A binder for this site on the TlpA family protein disulfide reductase of a Chloroflexota bacterium must meet several kinds of chemistry at once. A target strand offers backbone hydrogen bonds, a neighbouring helix mixes nonpolar and acidic side chains, and the flanking loops add further negative charge.

Target sequence: MIAAACGDGAAEPGVSETATATTVATATPTPTPTPRRATIGLLDDASVDVDQPAPDFLLNALGGGALRLSDFRGKTVVLNFWASWCEPCRREMPDFQELWEERGPGGPDDLVILAVNLTPTDTRAAATAFVEEFDLTFPIMFDTPRGEVARGYGVQALPATFFIDRNGIVRTTALGTVSGPLIEVGVADADTAGGTYE

Starting minibinder, 85 residues: SEEKTLTFSDKGGRMRIRIRFEDEEIELSIKQNAPEKIKERFEKLAEKLEKVFEKYKDSDSEEAFKKFVEEIAEALLDYIRGRRQ

The two are predicted to dock like this:
């Protein structure tokens, strides 16, 4: 499907690391910061809770560019916080990759996975090696050096997953590992909430 | 045996169901001022989850745990699909 991974050879702007011949996914959407905040970080300081707007943010993506949460309105968003040293994160990544392969890439107007690396406690090299180890192809993002986005989401332990509907509203939260059956529940919750009440 | 907890709370203006087993935790909630029909469906979900928890509370096999997770997910999916009515 996204064989565009064959964007071979042109000098990848990122470091490429070459360890992965496949794309570390170049984020498909072009980020568009709001006029009021053009800087990387948390753009919204509302506390996170179920049935409330997910705090907006703009973060640098693996492979270049930056991604803004609010640019994904209209899609179900699975927002995951992780780190390369997080053993429980390793257990759930294959299930997220399977979900991404089934419903991901930005062609269909249905689902995106945004995986935010807990940058203050990790390194770009270790995070990249982790992404390569698991052949992850969904968008990978890096929190700020101070961990602003994870902190704004109240993340105190990894992994943490927020299932966000098409209107940007948090519907389900999963703290700790989330297994395939419960990933399906969270996705279904966000899928049905976003515009089909009634 | 697996640690399993089911918690209900009214916190922050919301009725909440928290499900925890092993290192997994998931929470669902609705507004306390939600329409009565929605509150009734949420309460029925809570009752169904209580029955699943009771059914497997003394089970400690890997097979029973898998069935427990499947029944929890099924109850949650049924609830989610039903609220479109």
């Amino acid at each position: 499907m996204i064989a565009a991974a064959c964007g071979d050879g042109a000098a990848e702007p990122g470091v490429s690391e070459t360890a992965t011949a496949t794309t570390v996914a170049t984020a498909t959407p072009t980020p568009t910061p709001t006029p009021r905040r053009a800087t990387i970080g948390l753009l919204d300081d509302a506390s996170v809770d179920v049935d409330q707007p997910a705090p907006d943010f703009l973060l640098n993506a693996l492979g270049g560019g930056a991604l803004r949460l609010s640019d994904f309105r209209g899609k179900t968003v699975v927002l995951n916080f992780w780190a390369s040293w997080c053993e429980p994160c390793r257990r759930e990544m294959p299930d997220f990759q399977e979900l991404w392969e089934e419903r991901g890439p930005g062609g269909p107007d249905d689902l995106v996975i945004l995986a935010v690396n807990l940058t203050p406690t990790d390194t770009r090299a270790a995070a990249t090696a982790f992404v390569e180890e698991f052949d992850l192809t969904f968008p990978i993002m890096f929190d700020t050096p101070r961990g602003e986005v994870a902190r704004g989401y109240g993340v105190q332990a990894l992994p943490a997953t927020f299932f966000i509907d098409r209107n940007g509203i948090v519907r389900t939260t999963a703290l700790g590992t989330v297994s395939g059956p419960l990933i399906e529940v969270g996705v279904a919750d966000a899928d049905t909430a976003g515009g089909t009440y009634e | 045996s697996e640690e399993k907890t089911l918690t209900f709370s009214d916190k922050g203006g919301r009725m909440r169901i928290r499900i925890r087993f092993e290192d997994e935790e998931i929470e669902l909630s609705i507004k306390q001022n939600a329409p009565e029909k929605i509150k009734e469906r949420f309460e029925k979900l809570a009752e169904k989850l209580e029955k699943v928890f009771e059914k497997y509370k003394d089970s400690d096999s890997e097979e029973a745990f898998k069935k427990f997770v499947e029944e929890i997910a099924e109850a949650l999916l049924d609830y989610i699909r039903g609220r479109r009515q």

All structures and binding effects described here are computed rather than measured. Each step applies its swaps to the incumbent, the best design so far. At the start, the binder's third strand meets the target strand, while its second helix lies along the target helix from Pro181 to Thr192.

## Step 1: D23N and I26Q

Under D23N and I26Q, predicted affinity hardly moves, and the incumbent stays. Binder loop residue 23 loses a salt bridge to target Arg91 and hydrogen bonds to Thr177. In the third strand, residue 26 leaves target Thr172 for Thr177, Val178, Leu182 and the Ser179 backbone. The pose shifts and binder Glu24 takes over the salt bridge, so gains may offset losses.

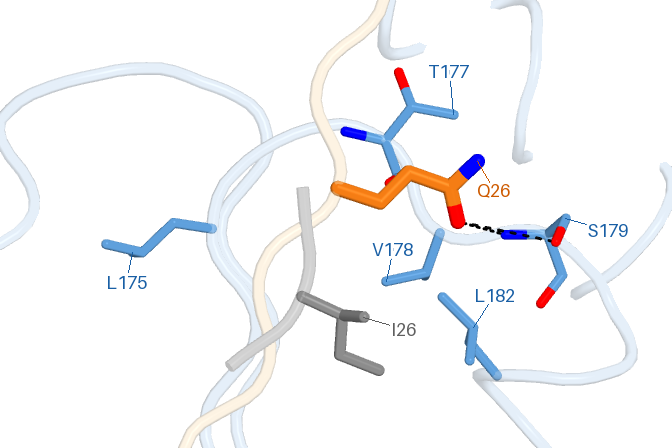
I26Q, with the old binder laid onto the new pose, the old side chain gray, the new one orange, and target residues including Thr177, Ser179 and Leu182 blue. In every panel, a dashed line is a polar contact in that particular model; the text counts only contacts that most of the models share.

## Step 2: I26M and K31P

For I26M with K31P, the predicted direction of binding is upward, and both are kept. Binder Met26 retains isoleucine's contact with target Thr172 and also reaches Leu182. Further along the strand, Pro31 rests against target Tyr197, where lysine had no lasting partner. A longer, flexible chain and a ring against an aromatic group both add nonpolar contact, and either could explain the gain.

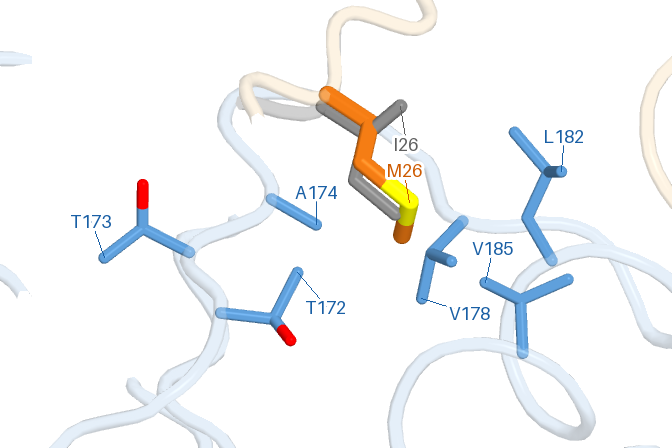
I26M beside target Thr172, Leu182 and Val185.

## Step 3: M26A and A73K

M26A with A73K seems to hurt predicted binding severely, and the pair is dropped. The variant cannot be placed reliably on the target. Alanine is probably too short to replace binder Met26 against target Thr172 and Leu182, while lysine brings bulk and charge to the second helix, where Ala73 fitted against target Pro181.

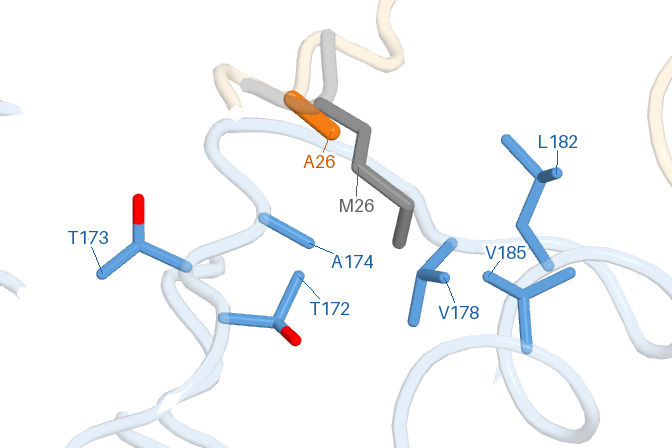
M26A laid onto the earlier pose, near target Thr172 and Leu182.

## Step 4: E24F and D78E

Introduced together, E24F and D78E improve predicted binding and join the incumbent. Binder Glu24, in the third strand, lay against target Thr177 to Ser179 and hydrogen-bonded to the serine. Phe24 gives up those bonds and covers target Val178 and Leu182, a nonpolar pair well suited to an aromatic ring. Binder helix residue 78 has no steady contact in either form, so phenylalanine is the likelier contributor, though it is not tested alone.

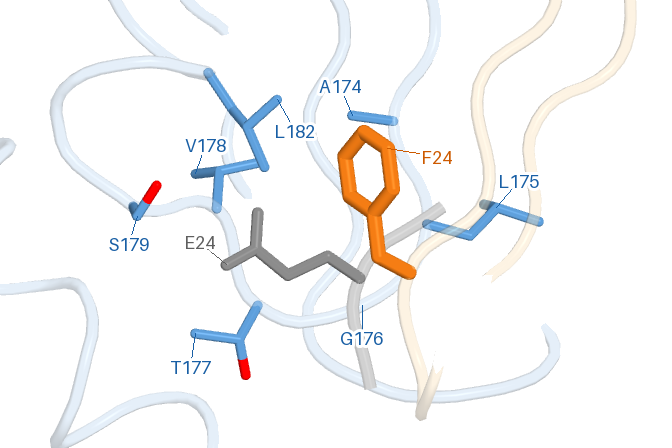
E24F beside target Val178, Ser179 and Leu182.

## Step 5: R14S, E27A and R84M

Compared with the incumbent, R14S, E27A and R84M produce looser predicted binding and are discarded. In the binder's second strand, Ser14 loses arginine's salt bridge to target Asp51. Ala27 gains a backbone hydrogen bond to target Thr173, which glutamate only grazed, and residue 84 stays against target Thr192. The lost bridge may matter, but binder Phe21 and Asp23 also lose contacts.

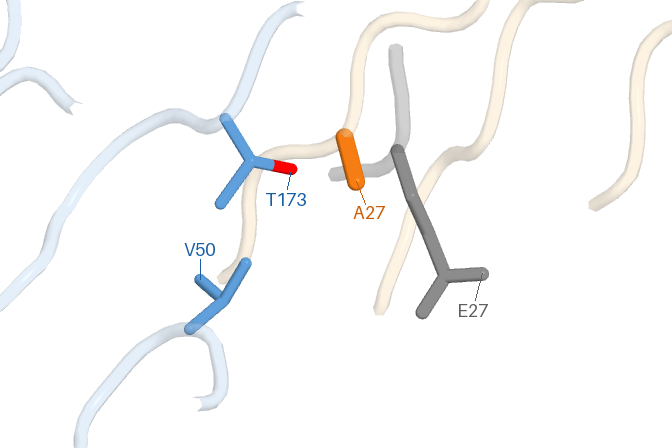
E27A beside target Val50 and Thr173.

## Step 6: M15V and E27S

Under M15V and E27S, computed affinity stays about level, and neither is retained. Binder residue 15, in the second strand, has no steady partner before or after. Ser27 makes the same backbone bond to target Thr173 as alanine did, and binder Arg16 pairs with target Asp51. Contacts lost at binder Phe21 and Asp23 may cancel these gains.

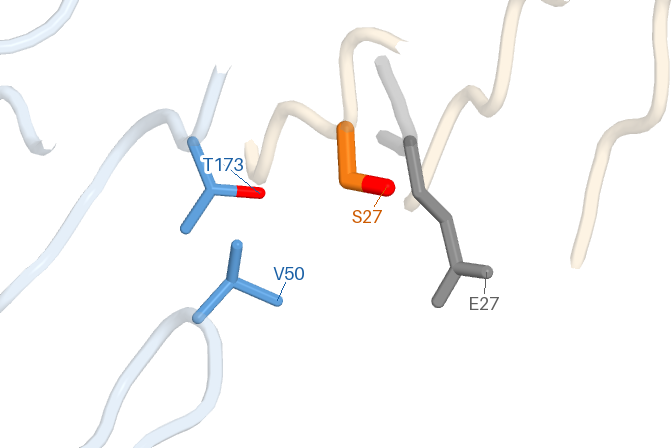
E27S beside target Val50 and Thr173.

## Step 7: R14K, D23G and E25I

With R14K, D23G and E25I, predicted binding heads upward, and all three are carried forward. The pose shifts: binder residue 23 leaves target Gly176 and Thr177 for a backbone hydrogen bond with Leu175, while binder residue 25 moves its backbone bond from target Leu175 to Thr173. Its new isoleucine finds a nonpolar partner in target Val50. Binder Lys14 lacks the old bridge to target Asp51. Glycine's flexibility may ease the new strand pairing, but the three effects cannot be separated.

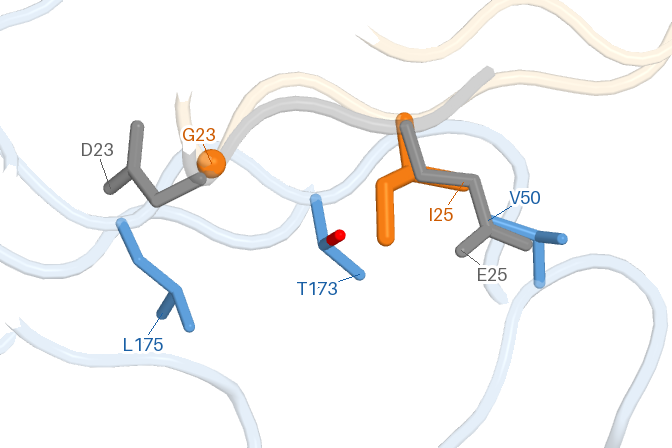
D23G and E25I, with the old binder laid onto the new pose, near target Val50, Thr173 and Leu175.

## Step 8: E3G and V69L

E3G with V69L appears to weaken modelled binding, so the incumbent stands. Binder loop residue 3 has no steady contact either way. In the second helix, Val69 sat against target Leu182, which the larger leucine only brushes. The pose shifts and binder Gly23 loses its bond to target Leu175, suggesting that the extra bulk fits poorly.

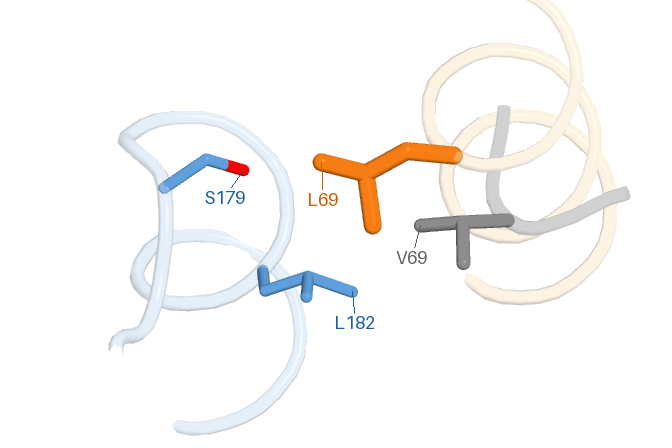
V69L beside target Ser179 and Leu182.

## Step 9: E27Y and R41A

In this binder, E27Y and R41A are a large setback for predicted binding and are rejected. Tyr27 removes a negative charge near target Asp51 and touches Val50, both apparently favorable changes. Residue 41, in the binder's first helix, has no steady target contact before or after. Binder Pro35 parts from target Tyr197, but the contacts do not readily explain so large a loss.

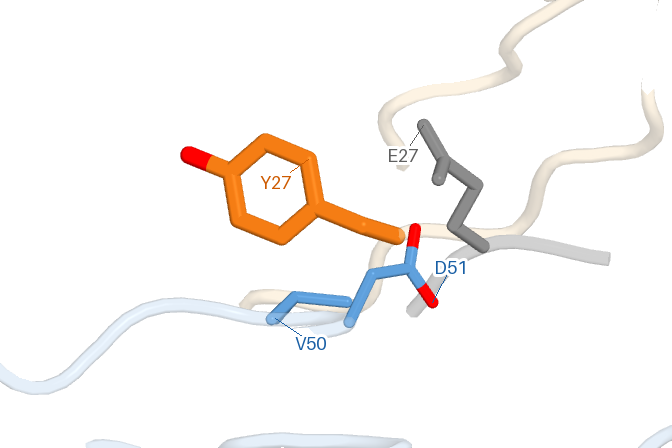
E27Y beside target Val50 and Asp51.

## Step 10: S29E and I80Q

Against the incumbent, S29E and I80Q give much looser predicted binding and are set aside. No dependable pose emerges. Binder Ile80 packed against Ala188 and Asp189 of the target helix, where a polar glutamine may be costly to bury. Binder Ser29 had no steady contact, but glutamate there adds negative charge to a strand that faces an acidic site.

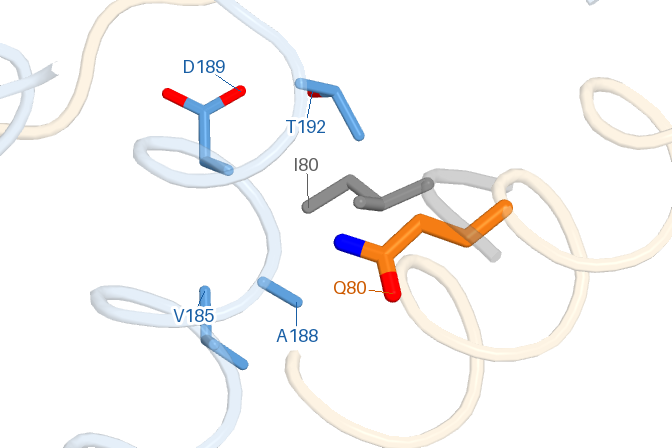
I80Q laid onto the earlier pose, near target Val185, Ala188 and Asp189.

## Step 11: E27D and L76D

Under E27D and L76D, predicted affinity falls steeply, and neither is kept. The bound arrangement is again uncertain. Binder Asp27 preserves the charge that lay near target Asp51. Asp76 is the more drastic change, replacing a helix leucine that covered target Val185 with a carboxylate that prefers water, and is the likelier cause.

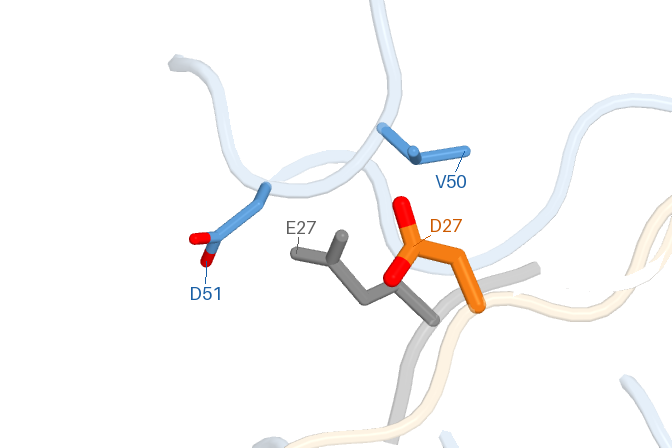
E27D laid onto the earlier pose, near target Val50 and Asp51.

## Step 12: G23L and R83H

For G23L with R83H, the predicted direction is sharply downward, and the incumbent remains. Binder Leu23 touches target Leu175 but lacks glycine's backbone bond to it. At the end of the second helix, Arg83 made a salt bridge to target Asp189, hydrogen-bonded to Thr192 and touched Gly195. The shorter, mostly neutral histidine lies against target Tyr197 and Glu198 instead. Both swaps trade polar bonds for packing, apparently a poor exchange.

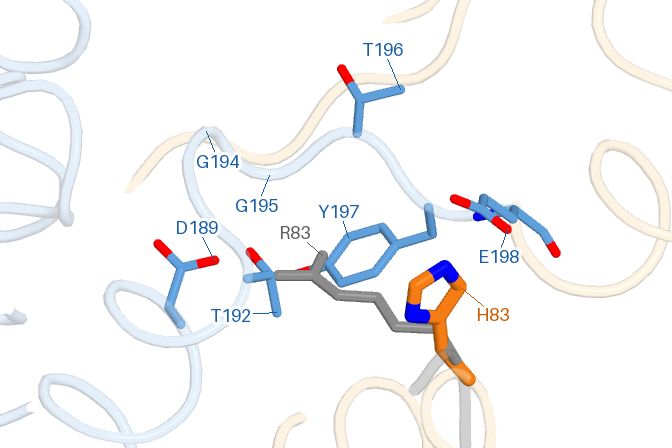
R83H beside target Asp189, Thr192, Tyr197 and Glu198.

## Step 13: G23N and I25R

G23N with I25R seems to hurt computed binding and is not adopted. Binder Asn23 keeps the backbone bond to target Leu175 and adds contact there. Arg25 still pairs with target Thr173 but exchanges packing on Val50 for a salt bridge to Asp49. That bridge may be worth less than the nonpolar contact, or asparagine may strain the loop.

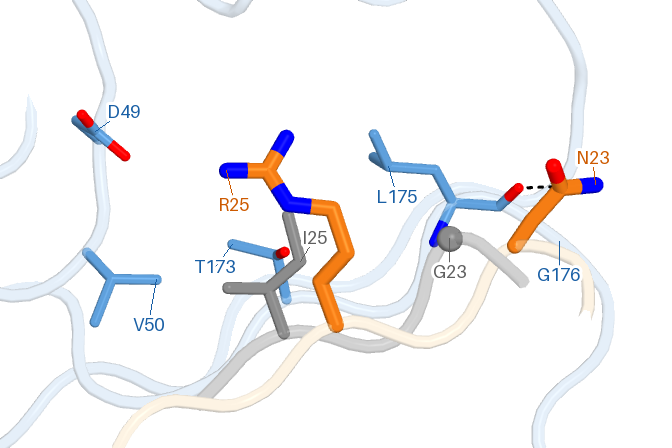
I25R and G23N beside target Asp49, Val50, Thr173 and Leu175.

## Step 14: P35Y and R83V

Introduced together, P35Y and R83V set predicted binding back and are dropped. In a binder loop, Tyr35 loses proline's contact with target Tyr197, while Val83 cannot supply arginine's bonds to target Asp189 and Thr192. The pose shifts, and the backbone bonds of binder Gly23 and Ile25 disappear too, so the damage may extend beyond the swapped positions.

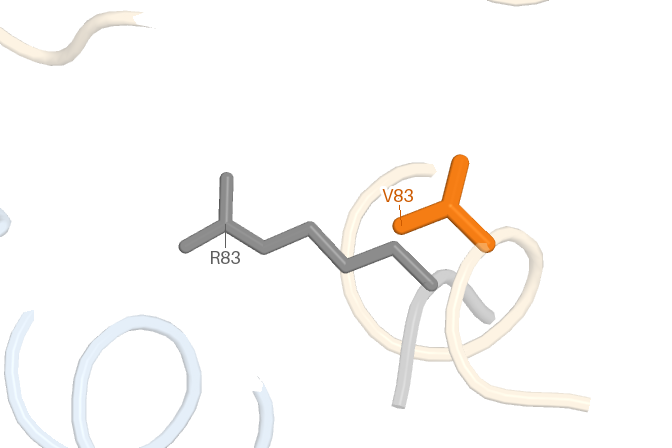
R83V, with the old binder laid onto the new pose and no target residue near enough to draw.

## Step 15: G23D and M26I

Relative to the incumbent, G23D and M26I produce far looser modelled binding, and both reversions are discarded. Binder Asp23 keeps the backbone bond to target Leu175. Ile26 still touches target Thr172 and Asp189 but misses Val185, and binder Pro35 loses target Tyr197. The shifted strand may depend on methionine's reach, glycine's flexibility or both.

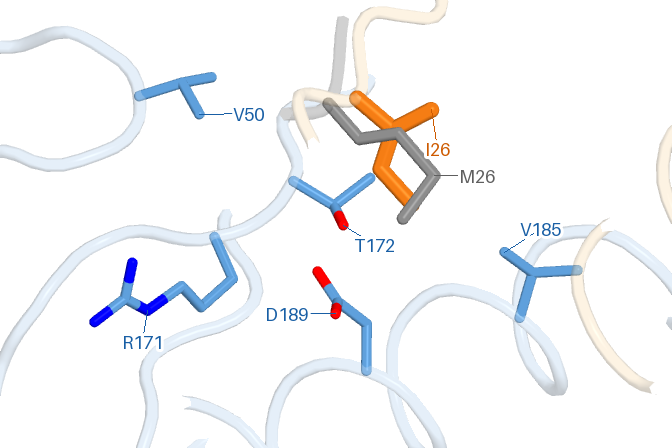
M26I beside target Thr172, Val185 and Asp189.

## Step 16: R16E and R83A

Under R16E and R83A, expected affinity drops greatly, and the incumbent holds. Binder Arg16, in the second strand, paired with target Asp51, and binder Arg83 with target Asp189. Neither replacement keeps a steady contact. Removing both bridges while adding negative charge probably spoils the match to this acidic surface.

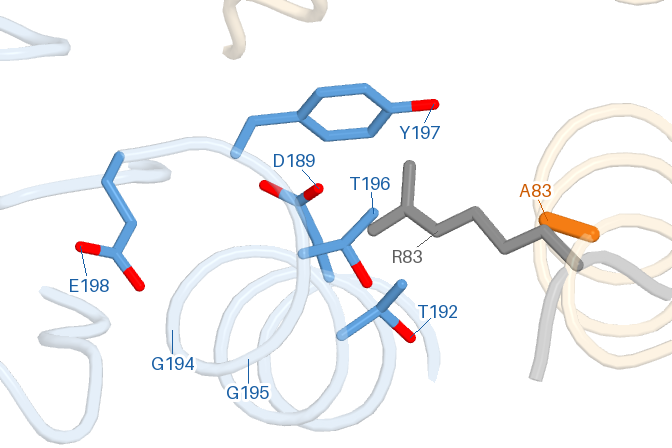
R83A beside target Asp189, Thr192 and Gly195.

## Step 17: R20Y and L76I

With R20Y and L76I, predicted binding heads downward, and neither is kept. Binder residue 20, in the second strand, has no lasting target contact in either form. Ile76 touches target Val185 as leucine did, yet binder Arg83 loses its bridge to target Asp189. Isoleucine branches closer to the backbone and may nudge the helix, although an indirect effect of Tyr20 is also possible.

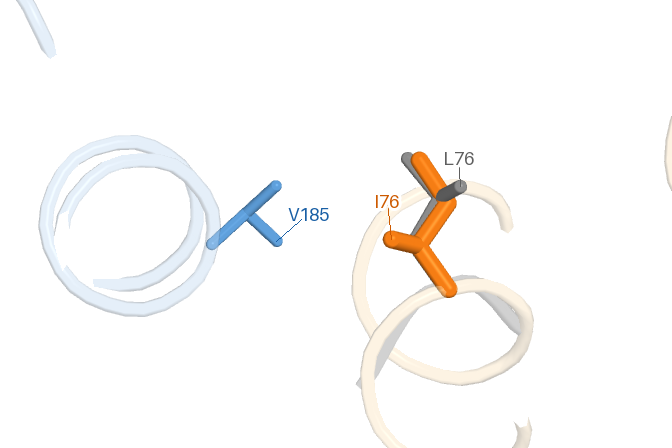
L76I beside target Val185.

## What the target asks of a binder

The best design overall comes from step 7 and carries R14K, D23G, E24F, E25I, I26M, K31P and D78E. It is predicted to bind far better than the start, through a confidently modelled interface.

Final sequence: SEEKTLTFSDKGGKMRIRIRFEGFIMELSIPQNAPEKIKERFEKLAEKLEKVFEKYKDSDSEEAFKKFVEEIAEALLEYIRGRRQ

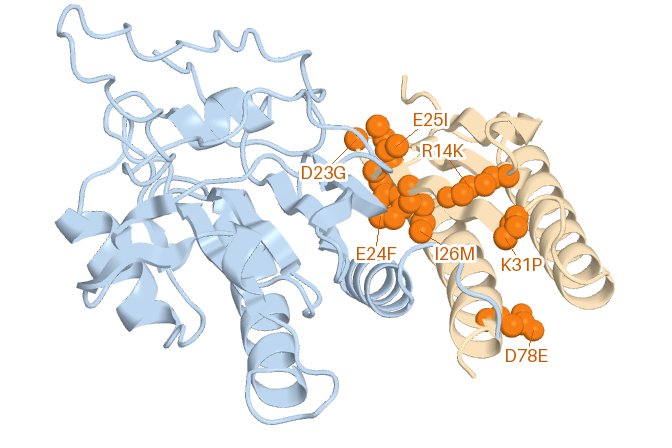
The final complex, with the target pale blue, the binder pale orange and side chains that differ from the start as orange spheres.

Because the swaps come in groups, preferences at single positions are inferences. The predictions favor a binder edge that pairs with the backbone of target Leu175 and Thr173, using a flexible Gly23 followed by nonpolar side chains. Binder Phe24 covers target Thr172 and Leu182, Ile25 meets target Val50, and the long Met26 reaches target Val185.

On the binder's second helix, they favor compact Val69 and Ala73 and aliphatic Leu76, Leu77 and Ile80 against the target helix. Binder Pro31, Ala34, Pro35 and Ile38 give target Tyr197 nonpolar surroundings. Arginines at binder positions 16, 18 and 83 answer target Asp51, Asp49 and Asp189 respectively, and every variant that replaces Arg83 fares worse.

The predictions disfavor polar or charged groups at binder positions 73, 76 and 80, and suggest caution even with conservative swaps at 69 and 76. They also argue against shortening Met26, replacing Gly23, or giving up established nonpolar packing for a new salt bridge.